# Reading a nanobody interface with a BolA family regulator

The starting design is a 124-residue nanobody set against helices, a strand and a loop of a bacterial BolA family transcriptional regulator.

Target: METKLREAFQPTRLVIENVSGRHAGHASSPGTGESHFNALVVSEHFQGKSRVLRHRMVYEVLAEEIAGPIHALSLTLLAPGED

Starting nanobody: QVQLVESVGGLVQPGDSLRLSCAASGPRADEASIAWFRQVPGKEREFVSHINAIGITKYADSVEGRFTISRDSAKRTVYLQMNTLAPEDTAAYYCAATRILVMKSFPESNYDSWGQGTLVTVSS

Computed backbone of the complex, before any changes:
């Protein structure tokens, strides 16, 4: 996930937080490959792009991860100066 | 915080249609994923339908083919078109919001903002 985001967007700021452990105690949490990620991406590639388009751009870059191990993904997608 | 306001529900007969709306406001409301849940008294809230920020939809098996979720980004409003209503659809309907773009399950704990609920009654 991190490598793909860096290659696609050359972010000026990238923060990825794995929050899957905060769901410990759920039947779906123990022994799961389930992953809940929060990602902050600040990139010039988002300049002039709508929020919907930014989300679509990231969705397409991470299509394999979304189809596979990612169970939940929250995004904050900003242009420089929006931070 | 995203704020959510549902439309007024109603009393309808079996086979009728009803459209609910959920108006979203607040910072970055157009980035929210919106879902509908419903609750019969004495039972837990049941997932009905979900639409994310890029328009991907999901439905509970019990409503798929009868209900359609859609969103109008310009109006910041999500709609639930409920067709072929049956008495089993009688419930309080709630819209809910989350920042989560991708979800493979739809527990109510994933949603951090909720409307006040609106009653839909389907009588015989």
């Amino acid at each position: 996930m991190e490598t793909k985001l860096r290659e696609a967007f050359q972010p000026t700021r990238l923060v990825i937080e794995n929050v899957s452990g905060r769901h410990a105690g759920h039947a779906s949490s123990p022994g799961t490959g389930e992953s809940h990620f929060n990602a902050l991406v600040v990139s010039e590639h988002f300049q002039g792009k709508s929020r919907v388009l930014r989300h679509r751009m990231v969705y397409e870059v991470l299509a394999e991860e979304i189809a596979g191990p990612i169970h939940a993904l929250s995004l904050t997608l900003l242009a420089p100066g929006e931070d | 915080q995203v704020q959510l306001v549902e439309s007024v529900g109603g009393l309808v007969q079996p086979g009728d249609s009803l459209r609910l709306s959920c108006a979203a406001s607040g910072p970055r409301a157009d980035e929210a994923s919106i879902a509908w849940f419903r609750q019969v008294p004495g039972k837990e809230r049941e997932f009905v339908s979900h639409i994310n920020a890029i328009g991907i939809t999901k439905y509970a098996d019990s409503v798929e083919g009868r209900f359609t979720i859609s969103r109008d980004s310009a109006k910041r409003t999500v709609y639930l078109q409920m067709n072929t209503l049956a008495p089993e659809d009688t419930a309080a309907y709630y819209c809910a919001a989350t920042r989560i773009l991708v979800m493979k399950s739809f527990p109510e704990s994933n949603y951090d903002s909720w409307g006040q609920g609106t009653l839909v009654t389907v009588s015989s």

Numbering is sequential, not an antibody scheme, and residues belong to the nanobody unless marked as the target's. All structures and binding outcomes here are computed, not measured.

In CDR1, Asp30 and Glu31 form salt bridges with target Arg51, with Arg28 nearby. In CDR2, Ile54 and Ile56 lie against the helix bearing target Tyr59. In CDR3, Leu101 and Val102 pair backbones with target Leu73, while Lys104 hydrogen-bonds to the backbone of target Ile66, Gly68 and Ile70.

Each candidate modifies the incumbent, the best design so far, and its swaps carry forward only if it takes over.

## Candidate 1

Problem: What follows from Arg28 to Thr and Ala32 to Leu?

Solution: The pair is predicted to be neutral, so the incumbent stays. Thr28 removes a positive charge near target Arg51, but neither new residue makes a lasting contact.

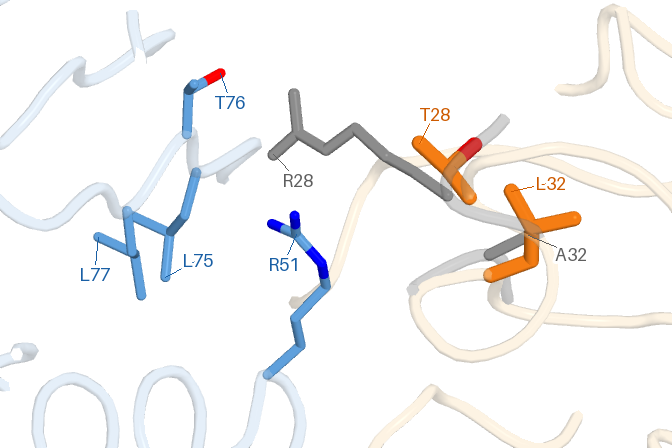
Arg28 to Thr and Ala32 to Leu near target Arg51, with old side chains gray, new ones orange and target residues blue. Each close-up shows one of several predicted models, with close polar atoms joined by dashes; the discussion ignores those that don't recur across predictions.

## Candidate 2

Problem: How do Glu31 to Ser, Arg99 to Pro, Ile100 to Asp and Lys104 to Ala fare?

Solution: Predicted affinity decreases. No reliable pose emerges, so explanations must be inferred from the old contacts. Serine cannot keep the salt bridge to target Arg51, and aspartate puts charge where Ile100 meets nonpolar target Ala72.

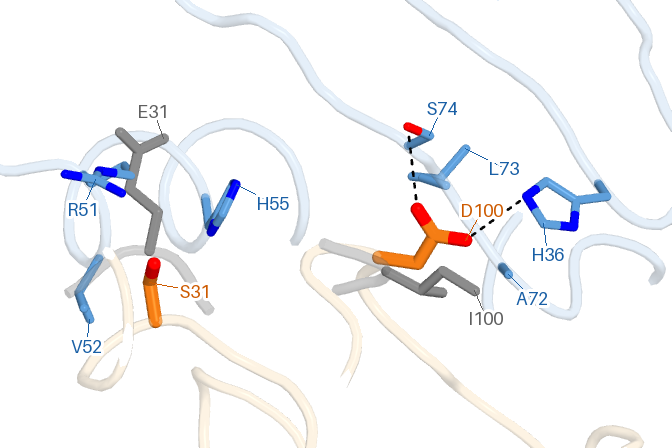
Ile100 to Asp and Glu31 to Ser, with target Ala72 and Arg51.

## Candidate 3

Problem: What about Glu31 to Asp with Lys104 to Gly?

Solution: The calculation strongly disfavors them, and the pose is uncertain. Aspartate keeps the charge but may fall short of target Arg51, while glycine has no side chain to offer the target's backbone oxygens.

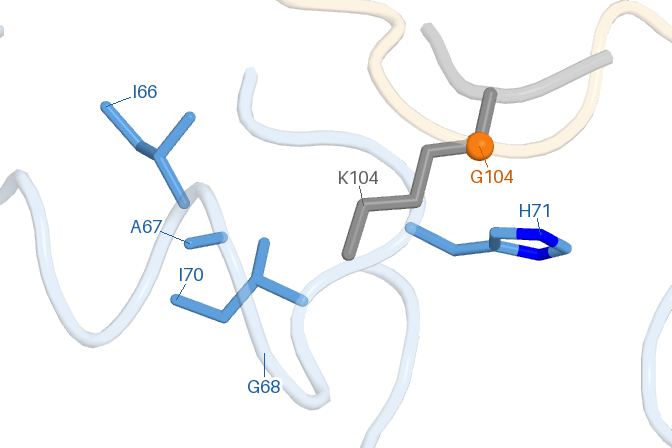
Lys104 to Gly beside target Ile66, Gly68 and Ile70.

## Candidate 4

Problem: What happens with Ile54 to Thr and Lys104 to Arg?

Solution: The modelled interaction gets much weaker, with no dependable pose. Threonine offers less nonpolar surface to target His55, Arg56 and Tyr59. Arginine stays positive, but its broad, flat tip may not fit where lysine's compact amine does.

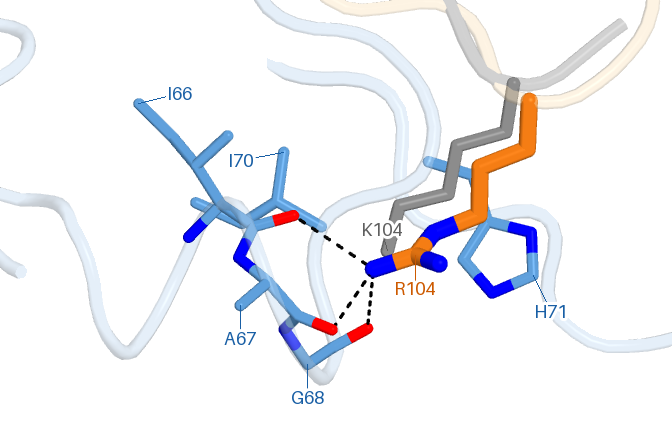
Lys104 to Arg beside target Ile66, Gly68 and Ile70.

## Candidate 5

Problem: What is the effect of Ile54 to Met and Arg99 to Lys?

Solution: This candidate is predicted to bind more weakly and cannot be placed reliably. Arg99 only grazes target Ser74 and Leu75, so suspicion falls on position 54, where flexible methionine may fit the helix less snugly than branched isoleucine.

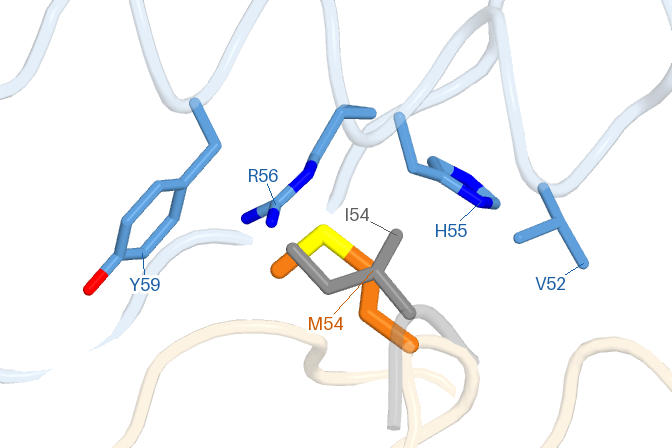
Ile54 to Met against target His55, Arg56 and Tyr59.

## Candidate 6

Problem: How does Ile56 to Leu combine with Lys104 to Arg?

Solution: The combination is predicted to be deleterious, and its pose is unresolved. Both swaps preserve chemistry but alter shape, which could disturb Ile56's contact with target Tyr59 or Lys104's hydrogen bonds.

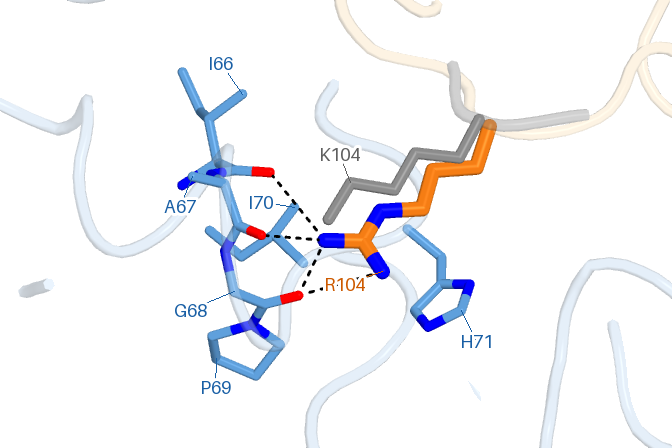
Lys104 to Arg near target Ile66 through His71.

## Candidate 7

Problem: What comes of Arg28 to Tyr and Ala53 to Glu?

Solution: Predicted affinity decreases sharply, leaving no trustworthy pose. Ala53 just brushes target Val52, so glutamate may force a longer, charged group against a nonpolar spot. Tyr28 could also contribute.

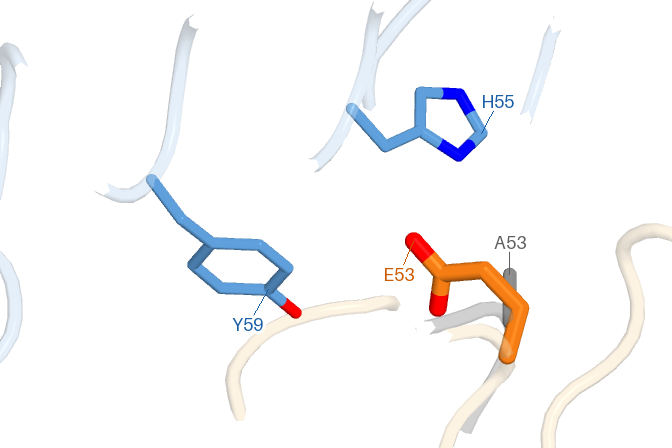
Ala53 to Glu near target His55 and Tyr59.

## Candidate 8

Problem: How do Arg28 to Pro, Ile100 to Thr, Leu101 to Val and Val102 to Leu perform?

Solution: The candidate is predicted to bind far more weakly, with no settled placement. Three swaps reshape the stretch running along the target's strand. Valine may not reach target His55 as Leu101 does, and Leu102 may crowd target Tyr59 and Ile66.

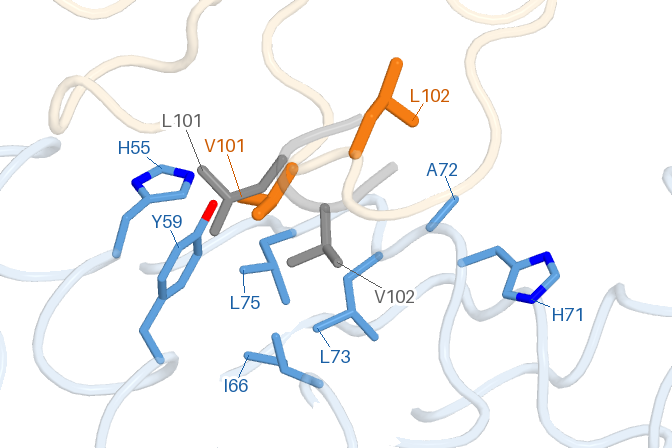
Leu101 to Val and Val102 to Leu, with target His55, Tyr59, Ile66 and Leu73.

## Candidate 9

Problem: What do Arg28 to Tyr and Lys104 to Leu do?

Solution: The modelled interaction gets weaker, and the pose is unclear. Leucine can imitate lysine's hydrocarbon stem, but its side chain cannot donate hydrogen bonds to the target's backbone.

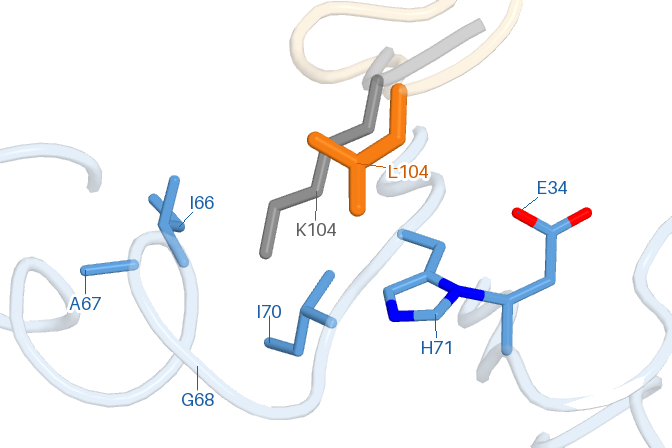
Lys104 to Leu beside target Ile66, Gly68 and His71.

## Candidate 10

Problem: What results from Glu31 to Ala and Leu101 to Asn?

Solution: The calculation disfavors the pair and finds no firm pose. Alanine forfeits the salt bridge to target Arg51, and polar asparagine probably suits target His55 less well than leucine does.

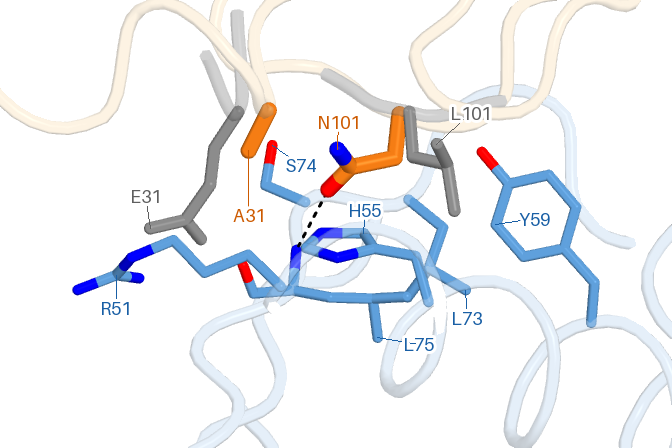
Leu101 to Asn and Glu31 to Ala, with target His55 and Arg51.

## Candidate 11

Problem: How does the design respond to Leu101 to Phe and Lys104 to Trp?

Solution: Predicted affinity decreases steeply, without a credible pose. Phenylalanine keeps position 101 nonpolar beside target His55, whereas tryptophan replaces Lys104's amine with a bulky ring. The latter seems more disruptive, though this candidate cannot separate them.

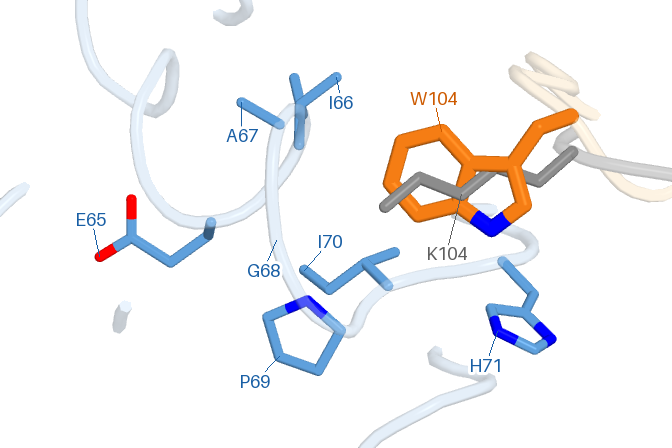
Lys104 to Trp near target Glu65 through His71.

## Candidate 12

Problem: What about Glu31 to Gln, Ile54 to Tyr, Ile100 to Ser and Ser105 to Gln?

Solution: The set is predicted to be highly deleterious, and its placement is uncertain. Glutamine lacks Glu31's charge for target Arg51, tyrosine may crowd the helix, and serine offers little to target Ala72.

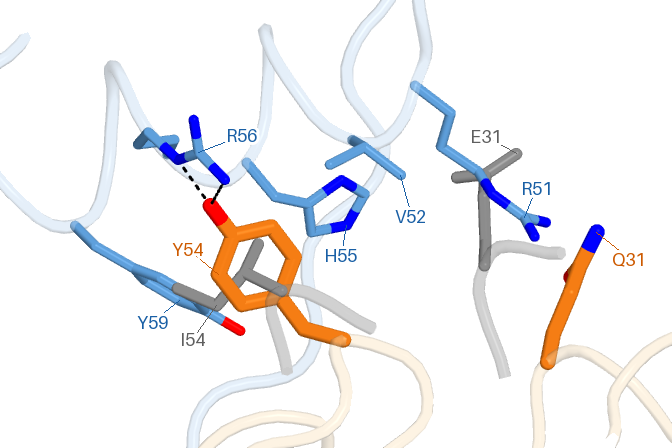
Ile54 to Tyr and Glu31 to Gln, with target Arg51, His55 and Tyr59.

## Candidate 13

Problem: How do Arg28 to Asp, Asp30 to Ala, Ile100 to Thr and Lys104 to Ser fare?

Solution: The modelled interaction gets far weaker, with no reliable pose. Asp28 ends the like-charge pairing with target Arg51, but Ala30 gives up a salt bridge there. Serine is probably too short for Lys104's hydrogen bonds.

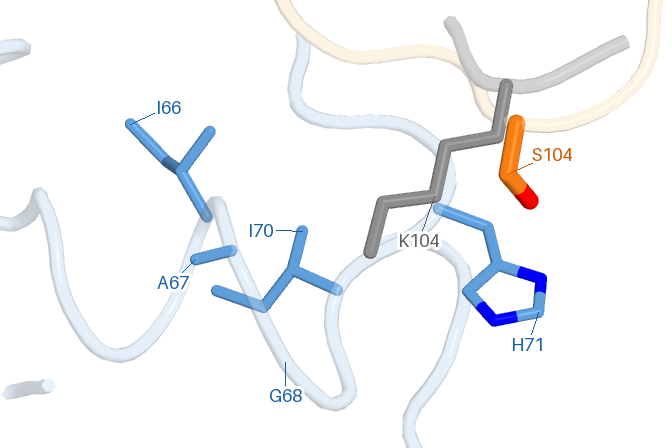
Lys104 to Ser beside target Ile66, Gly68 and Ile70.

## Candidate 14

Problem: What follows from Arg28 to Thr and Leu101 to Phe?

Solution: The candidate is predicted to bind much more tightly and becomes the incumbent. Phe101 keeps leucine's contact with target His55 and its backbone pairing with target Leu73, and also reaches target Tyr59 and Leu75. Lys104 gains a hydrogen bond to target Ala67's backbone.

Thr28 makes no lasting contact and appeared in neutral candidate 1, so the ring filling a largely nonpolar patch is the likelier cause, though it is never tested alone. That also points to Trp104 as candidate 11's liability.

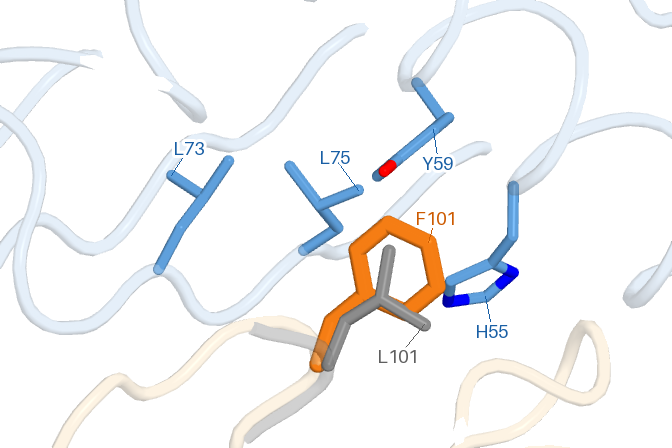
Leu101 to Phe among target His55, Tyr59, Leu73 and Leu75.

## Candidate 15

Problem: What happens with Ala53 to Ile, Arg99 to Trp, Phe101 to Leu and Val102 to Phe?

Solution: The calculation heavily disfavors this set. Ile53 gains contact with target Arg51, Val52 and His55, and Phe102 reaches target His71, but positions 101 and 102 both lose target Tyr59. Trp99 holds no contact, Glu31 leaves target His55, and Lys104 loses its bonds to target Ile66 and Ala67. The added bulk apparently fails to repay these losses.

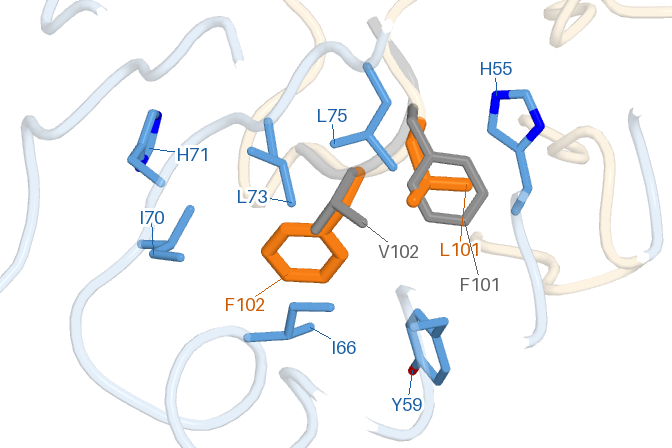
Val102 to Phe and Phe101 to Leu, with target His55, Tyr59, Ile66 and His71.

## Candidate 16

Problem: What is the effect of Asp30 to Val, Ile56 to Met, Arg99 to Leu and Phe101 to Trp?

Solution: Predicted affinity decreases greatly, and the pose is unresolved. In the incumbent, Asp30 only skims target Val52 and Arg99 is marginal. More plausibly, tryptophan overfills Phe101's site or methionine loosens Ile56's contact with target Tyr59.

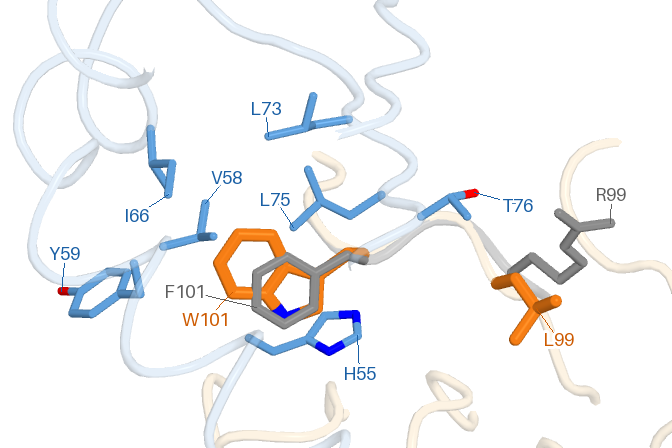
Phe101 to Trp and Arg99 to Leu, with target His55, Tyr59, Leu75 and Thr76.

## Candidate 17

Problem: How do Ala29 to Val, Asp30 to Glu, Asn110 to Ser and Asp112 to Gly perform?

Solution: They are predicted to be beneficial, and this candidate becomes the incumbent. The contacts do not explain the gain: position 30 still only grazes target Val52, and the others make no lasting contact before or after.

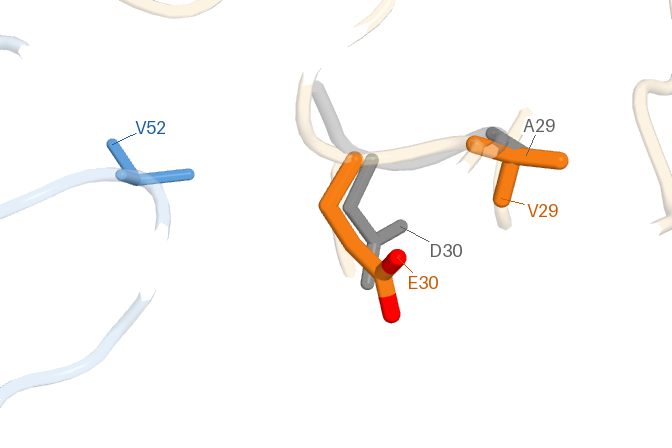
Asp30 to Glu and Ala29 to Val near target Val52.

## Candidate 18

Problem: What comes of Ile100 to Leu, Phe101 to Arg, Lys104 to Tyr and Ser105 to Asp?

Solution: The candidate is predicted to bind much more weakly and has no dependable pose. Arginine brings charge into Phe101's largely nonpolar site, tyrosine removes Lys104's amine, and aspartate may disrupt the hydrogen bond Ser105 now makes with target His71.

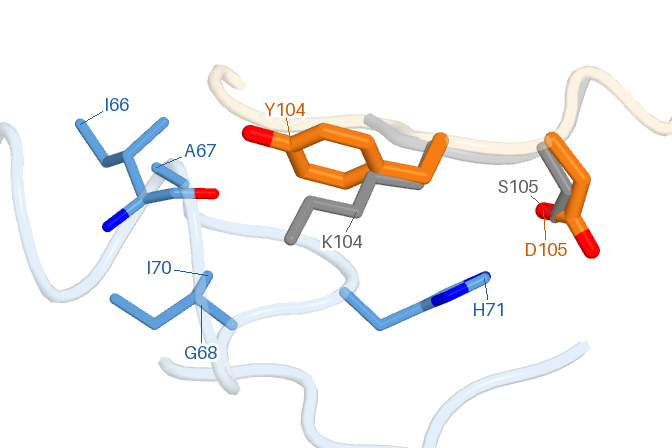
Lys104 to Tyr and Ser105 to Asp, laid onto the incumbent's pose near target Ile66 through His71.

## Candidate 19

Problem: What do Glu30 to Asn, Ile54 to Asn, Ile100 to Val and Val102 to Thr do?

Solution: The modelled interaction gets much weaker, with no firm placement. Asn54 and Thr102 put polar groups where nonpolar side chains meet target Tyr59, and Val100 trims the surface facing target Ala72, all plausibly eroding the packing.

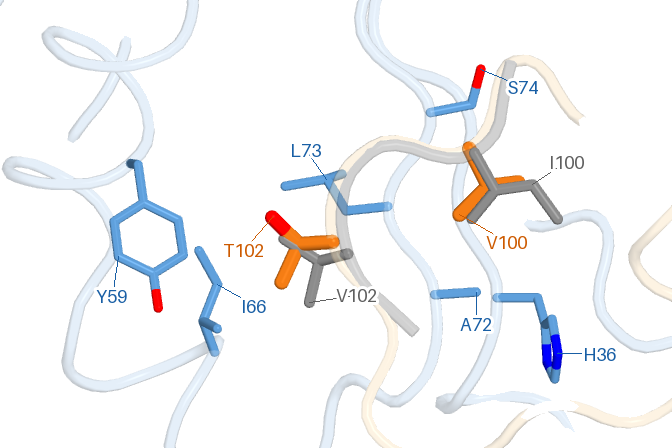
Val102 to Thr and Ile100 to Val, with target Tyr59, Ile66 and Ala72.

## The resulting design

Candidate 17 is the overall best, carrying Thr28, Val29, Glu30, Phe101, Ser110 and Gly112. It is predicted to bind far more tightly than the start, and its modelled interface is moderately confident.

Final nanobody: QVQLVESVGGLVQPGDSLRLSCAASGPTVEEASIAWFRQVPGKEREFVSHINAIGITKYADSVEGRFTISRDSAKRTVYLQMNTLAPEDTAAYYCAATRIFVMKSFPESSYGSWGQGTLVTVSS

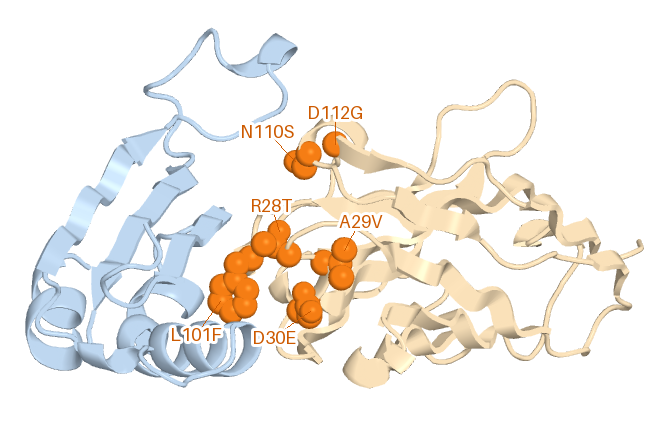
The final complex, with the target pale blue, the nanobody pale orange and side chains that differ from the start as orange spheres.

## What this target wants

The predictions favor phenylalanine at 101 against target His55, Tyr59 and Leu75, and compact Val102 against target Tyr59 and Ile66, both pairing backbones with target Leu73. Branched, nonpolar isoleucines at 54 and 56 cover the helix, and Ile100 covers target Ala72.

Around this core, they favor Glu31 for target Arg51, Lys104 for the backbone of target Ile66, Gly68 and Ile70, and small, polar Ser105 for target His71.

The calculation disfavors designs that add polarity to the core, enlarge positions 53 or 102, or replace Glu31, Ile54 or Lys104, even conservatively. Because swaps always come in groups, these preferences for individual positions remain inferences.